Interviewer: The target is V-set and transmembrane domain-containing protein 5: MGSPEDAQDKHMRWARGSAGQGVSLYIPQSAINATVEEDILLSVEYSCHGVPTIVWRYTSNWGVQKIVEWKPGTQANISQSHKDRVCTFDNGSIQLFSVGVRDSGYYVITVTESLGSSQFGTIVLHVSESTTEEIELQDVEC

The starting nanobody, numbered sequentially, is: QVQLQESGGGLVQPGGSLRLSCAASGTDGPIVRWGWYRQAPGKERELVASILLDGNARYAESVEGRFTISRDNVKNTLYLQMNSLKPEDTAMYYCRDDVFESWGQGTQVTVSS

Predicted structure:
Amino acid sequence: MGSPEDAQDKHMRWARGSAGQGVSLYIPQSAINATVEEDILLSVEYSCHGVPTIVWRYTSNWGVQKIVEWKPGTQANISQSHKDRVCTFDNGSIQLFSVGVRDSGYYVITVTESLGSSQFGTIVLHVSESTTEEIELQDVEC
Amino acid sequence: QVQLQESGGGLVQPGGSLRLSCAASGTDGPIVRWGWYRQAPGKERELVASILLDGNARYAESVEGRFTISRDNVKNTLYLQMNSLKPEDTAMYYCRDDVFESWGQGTQVTVSS
Repeated sequence: MGSPEDAQDKHMRWARGSAGQGVSLYIPQSAINATVEEDILLSVEYSCHGVPTIVWRYTSNWGVQKIVEWKPGTQANISQSHKDRVCTFDNGSIQLFSVGVRDSGYYVITVTESLGSSQFGTIVLHVSESTTEEIELQDVEC
Repeated sequence: QVQLQESGGGLVQPGGSLRLSCAASGTDGPIVRWGWYRQAPGKERELVASILLDGNARYAESVEGRFTISRDNVKNTLYLQMNSLKPEDTAMYYCRDDVFESWGQGTQVTVSS
């Protein structure tokens, strides 16, 4: 999945030669729970031909904004909203430093090959102020 | 690139109701944030309502309480239930994927006084 528009659905996101021809994208943990002030890794793995352009976008009820854009091996273009709060990795991952409740939302990665094929993936981040872990009679995470 | 197709527009009397639909195709995953926008003649396009993947929604003040946005992630379809329609709701209504800024072709809603 990912653009081109006629991509086929896959039961696994790590695929070659289907939707987003030539780009494969894998996200080990697509839902993350954190508490305020934690540093969080938004972890991915990709494969493609050549050196891609990678974009992370933050999405919430308030809108969509670009966090960072880069080609692995070059310096990242980090938006002013996340200046000094984001670190990029050659594998496409980013680290967010010192998260707050307002960092909760959807983080969308797009990996685009130089000739236009792309794939995207989404990580949801939930940041709470509580430092007390609760095991609920009604609500168990497993 | 996602393809968006709106339907359900039409002519309705003030106080009436319409339900708009937007079908999405050509995407490998769920649309994370999408919504309805409208443009009246001679005016700029404006947000009407948006909805996140988890169902959390926001509304323009002018439609809150009258319109309801919803999504069906199985059918990959966005809806707008429009109740208590007013002449000022007359506009072309567009579906948009807000993350990738993809637009549908629009569906006309006309509320005749």

Designer: All structures and outcomes here are computed by a predictive model, with nothing measured in a lab.

Interviewer: What does T27V+V32F do?

Designer: Predicted binding is sharply reduced, and the model finds no reliable pose. In the binder's CDR1, T27 only grazes target F120, but V32 nestles among target T59, Y106, V108 and T122. Phenylalanine may be too bulky there, though the swaps aren't separated.

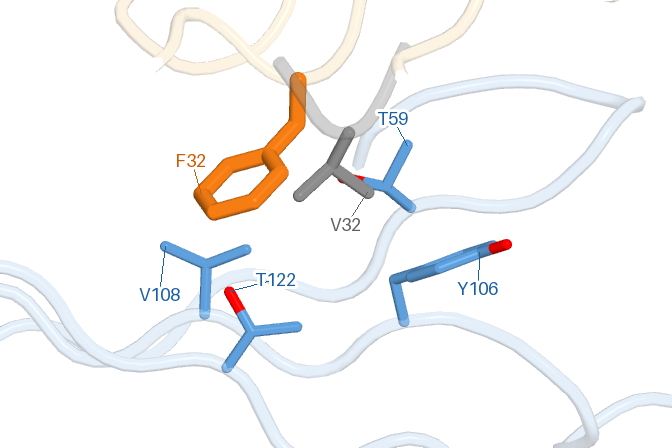
V32F beside target T59, Y106, V108 and T122, with the old side chain gray, the new one orange and target residues blue. Here and below, any dashes link polar atoms that lie close in one sampled model; the text follows the consensus of the predictions, so the two can differ.

Interviewer: And P30I+L53W?

Designer: This mutant ranks far lower, with no convincing placement. Binder P30 has no stable contact to lose, while L53 in CDR2 rests on target Y106. A large tryptophan could crowd that spot, or losing proline could loosen CDR1.

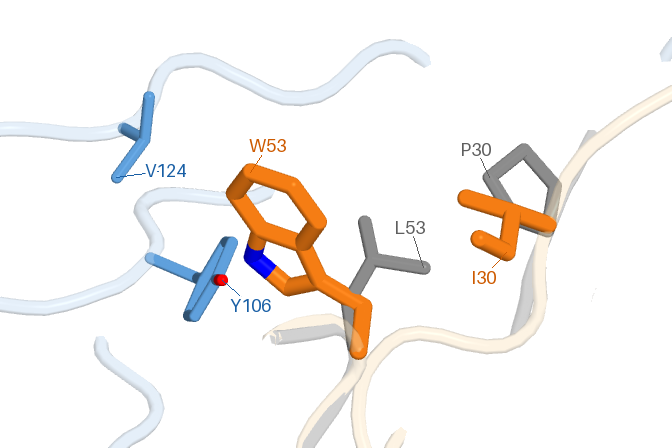
P30I+L53W laid onto the earlier pose, with target Y106 and V124.

Interviewer: What about G29Q+R33L?

Designer: Predicted binding is improved, making this the best design so far. Where glycine hardly reached target F120, Q29 lies against it and hydrogen-bonds to its backbone. L33 gives up arginine's hydrogen bond to the target S60 backbone but still covers T59 and G63, a patch that plausibly suits an uncharged side chain. Binder N56 also gains contact with target N61. Either swap could be responsible, and both carry forward.

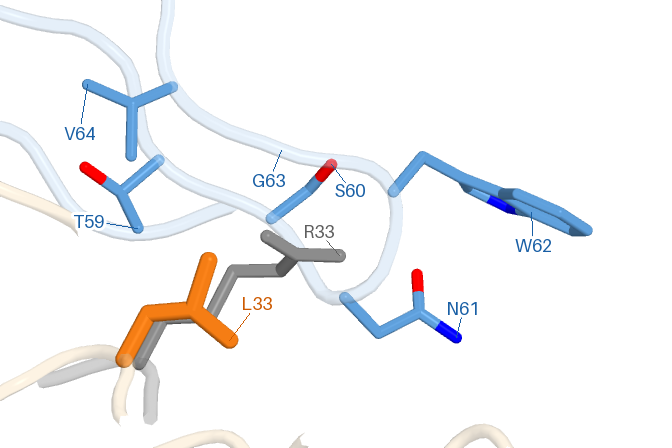
R33L beside target T59 through V64.

Interviewer: How does Q29I+F100E fare?

Designer: It is expected to be a much weaker binder, with no dependable pose. Isoleucine lacks Q29's hydrogen-bonding side chain. Glutamate replaces a CDR3 ring that sits against target R57, V108 and F120, and that largely greasy surface probably accepts a charge poorly, even with arginine nearby.

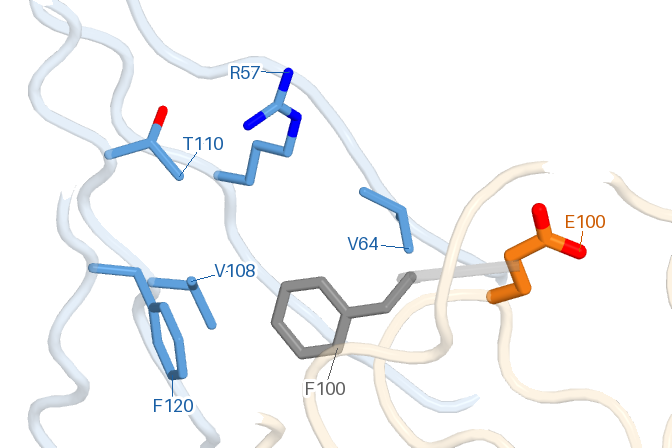
F100E with target R57, V64, V108, T110 and F120.

Interviewer: What happens with V32D+V99W?

Designer: It ranks far lower and cannot be placed with confidence. Both binder valines touch target V108. Aspartate would bury a charge at 32, and tryptophan may overfill the space at 99.

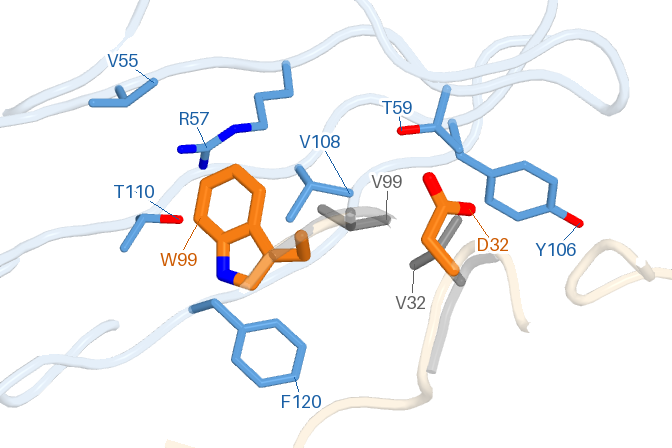
V32D+V99W laid onto the earlier pose, with target residues including T59, Y106 and V108.

Interviewer: And V32S+L52I?

Designer: Predicted binding falls steeply, and no trustworthy pose emerges. Serine would offer less nonpolar surface to target Y106 and V108 than valine does. Isoleucine only reshapes the CDR2 leucine lying along target S60, N61 and Y106, so I suspect serine more.

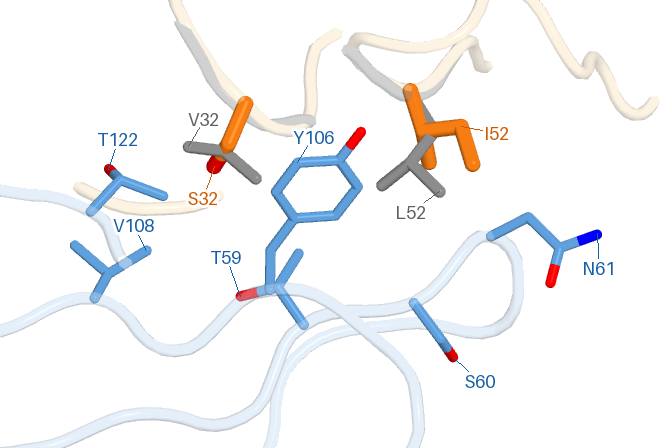
V32S+L52I laid onto the earlier pose, with target T59, S60, N61, Y106, V108 and T122.

Interviewer: What does L33V+R58K give?

Designer: A much weaker binder is expected. The shorter V33 keeps target T59 but loses G63. In CDR2, K58 retains arginine's hydrogen bond to the target N61 backbone but loses its contact with W62. Both swaps look conservative, yet reach and shape seem to matter.

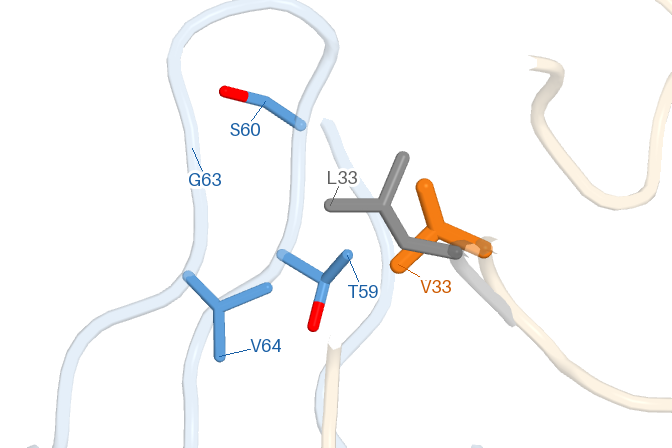
L33V with target T59, S60, G63 and V64.

Interviewer: How about L33Y+A57T?

Designer: It ranks lower. Y33 keeps target T59 and G63 and adds V64, while binder position 57 makes no lasting contact either way. The contacts don't explain the drop.

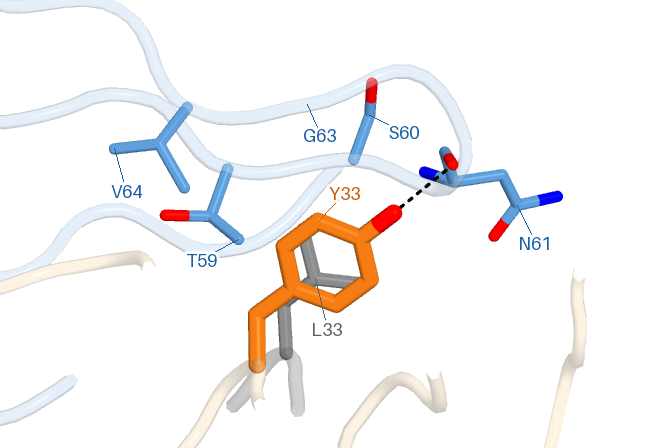
L33Y with target T59, S60, N61, G63 and V64.

Interviewer: And P30H+L52I?

Designer: Predicted binding is essentially unchanged, so the best design so far stays. H30 loses proline's faint touch on target F120. I52 keeps leucine's contacts and adds target T59, and binder D54 gains a backbone hydrogen bond to target Y106. This tolerance of isoleucine points further toward serine as the problem in V32S+L52I.

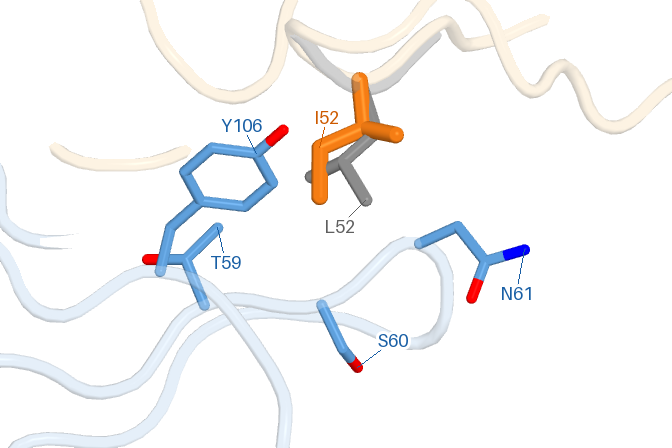
L52I with target T59, S60, N61 and Y106.

Interviewer: What comes of L52Y+D54L?

Designer: Predicted binding is reduced. Y52 gains target T59 and a hydrogen bond to the S60 backbone but leaves N61. L54 leans on target Y106, which aspartate only skimmed, and bonds to it through its own backbone. However, binder L33 loses target G63 and binder N56 loses target N61, so the added bulk may displace neighbors.

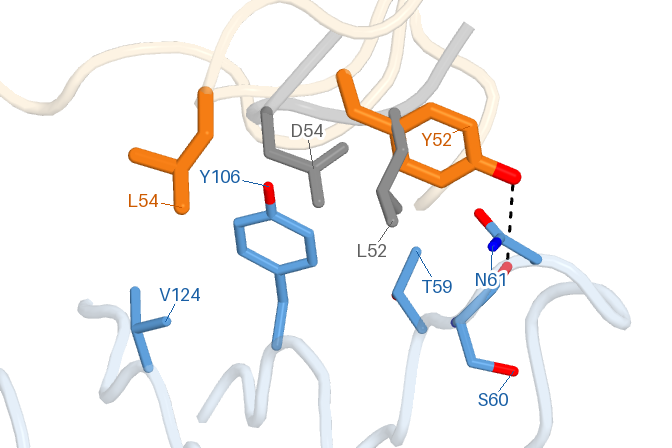
L52Y+D54L with target T59, S60, N61, Y106 and V124.

Interviewer: What about L33R+W34V?

Designer: This mutant is expected to be a weaker binder. R33 hydrogen-bonds to the backbone of target S60 and N61, but it and binder V32 both lose target T59, which binder V99 picks up. Polar bonds may not repay leucine's fit. Binder W34 has no stable target contact, though replacing it could disturb the nanobody's core.

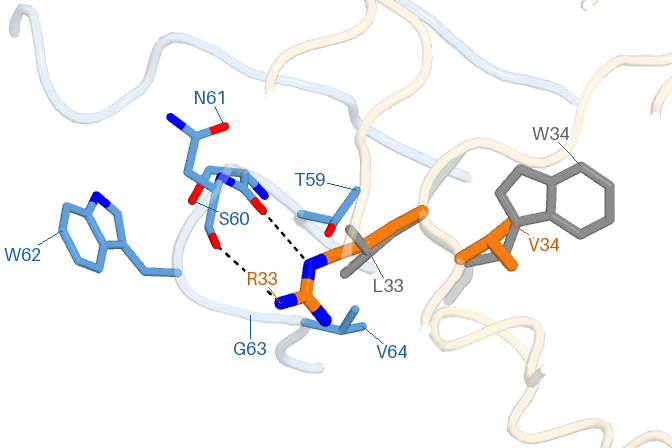
L33R+W34V with target T59 through V64.

Interviewer: And P30A+D98Y?

Designer: It ranks lower. In CDR3, Y98 settles against target V64, which aspartate only brushed. But A30 loses proline's slight touch on target F120, and binder N56 leaves target N61. The loops may shift, though the cause is unclear.

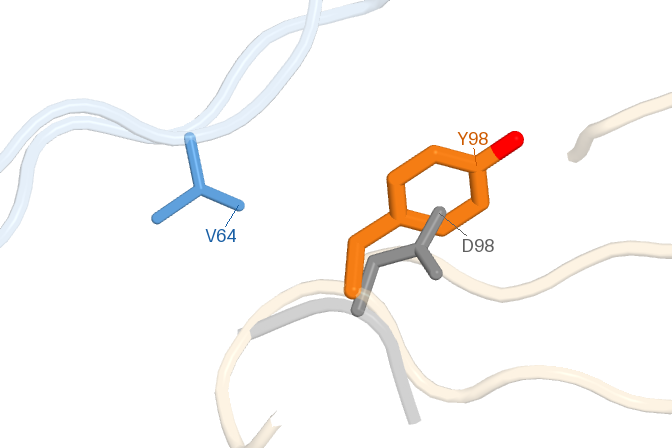
D98Y beside target V64.

Interviewer: How does L53R+F100I do?

Designer: Predicted binding is reduced. R53 keeps target Y106 and adds a hydrogen bond to T122. I100, however, abandons target R57, V108 and F120 and merely grazes T110, while binder Q29 stops resting against F120. Losing the ring is the likelier cost.

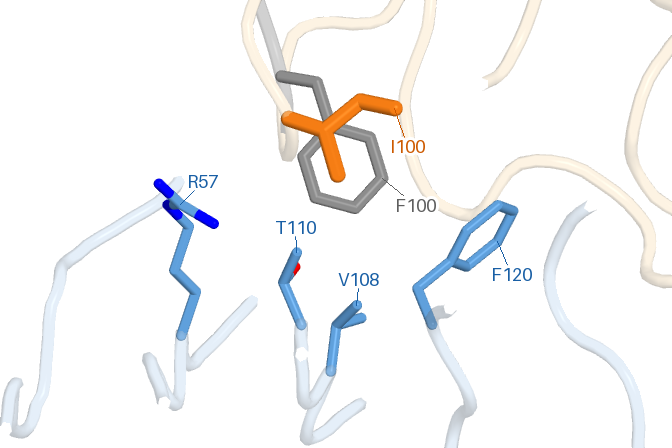
F100I with target R57, V108, T110 and F120.

Interviewer: What about L52I+N56S?

Designer: It ranks about level and isn't kept. I52 again adds target T59, while the shorter S56 scarcely reaches target N61. Either both changes matter little or they offset each other.

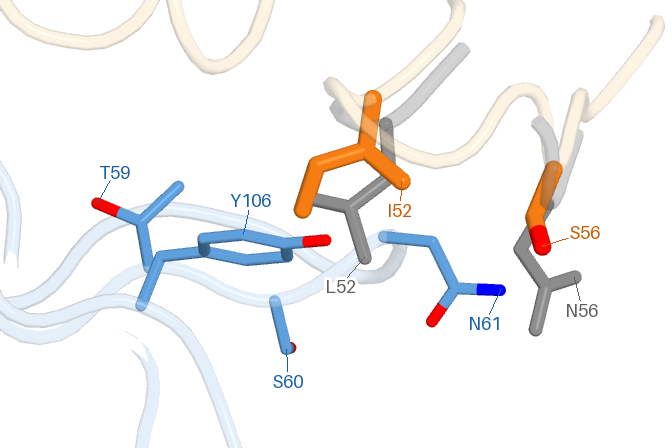
L52I+N56S with target T59, S60, N61 and Y106.

Interviewer: And L33N+L53N?

Designer: This is expected to be a far weaker binder. N33 hydrogen-bonds to target T59 and the S60 backbone in place of leucine's snug contact with T59 and G63. N53 still touches target Y106. Both sites probably prefer nonpolar surface, which the new hydrogen bonds don't replace.

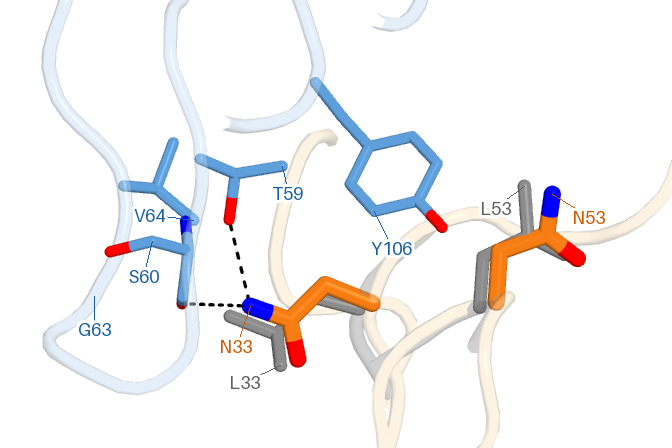
L33N+L53N with target T59, S60, G63, V64 and Y106.

Interviewer: What does N56R+D98E do?

Designer: It ranks higher and becomes the best design so far, with both swaps kept. R56 rests on target N61 as asparagine did, and E98 only skims target V64, like aspartate. Binder L52 gains target T59, but similar gains brought no benefit earlier, so the contacts leave this improvement largely unexplained.

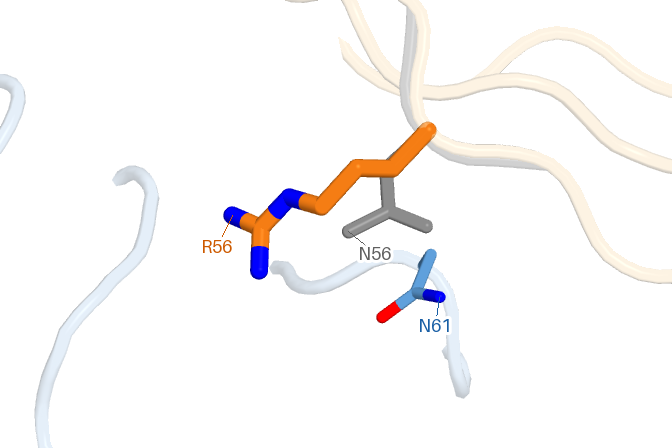
N56R beside target N61, with the old binder laid onto the new pose.

Interviewer: And Q29G+L33R?

Designer: Predicted binding is greatly reduced, with no reliable pose. These reversions remove Q29's hold on target F120 and leucine's fit over target T59 and G63. That supports the pair's value without separating them. The starting design does dock with these residues, so their effect appears to depend on context.

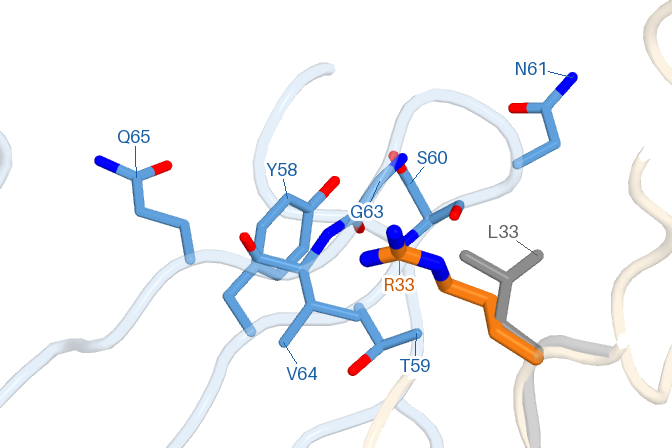
L33R laid onto the earlier pose, with target residues including T59, S60 and G63.

Interviewer: Which design is best overall?

Designer: The one carrying G29Q+R33L+N56R+D98E, which ranks far above the start and has a confidently predicted interface: QVQLQESGGGLVQPGGSLRLSCAASGTDQPIVLWGWYRQAPGKERELVASILLDGRARYAESVEGRFTISRDNVKNTLYLQMNSLKPEDTAMYYCRDEVFESWGQGTQVTVSS

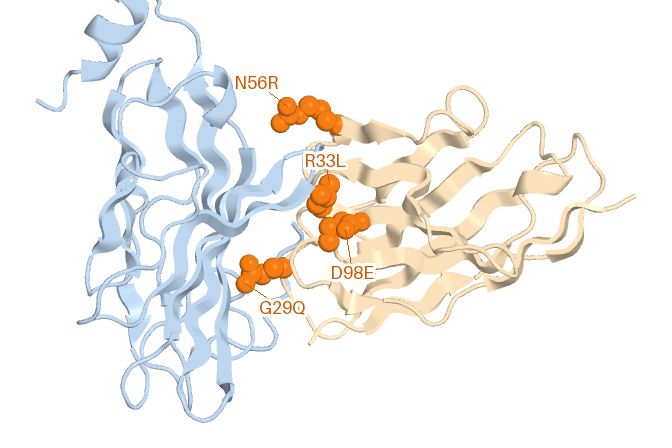
The final complex, target pale blue and binder pale orange, with side chains that differ from the start as orange spheres.

Interviewer: What does this target want from a binder?

Designer: The predictions favor well-fitted nonpolar side chains over the target's strand residues T59, Y106, V108 and F120. On the binder, that means valine at 32 and 99, leucine at 33 and 53, leucine or isoleucine at 52, and phenylalanine at 100. Around these, they favor glutamine at 29 to reach the target F120 backbone, and arginines at 56 and 58 along the target's N61 and W62 loop. E98 accompanies R56, with its own contribution unknown.

They disfavor resizing V32 or making it polar, replacing the F100 ring, crowding in large aromatics, and trading nonpolar contact for hydrogen bonds. Since the swaps come in pairs, each single-position preference remains an inference.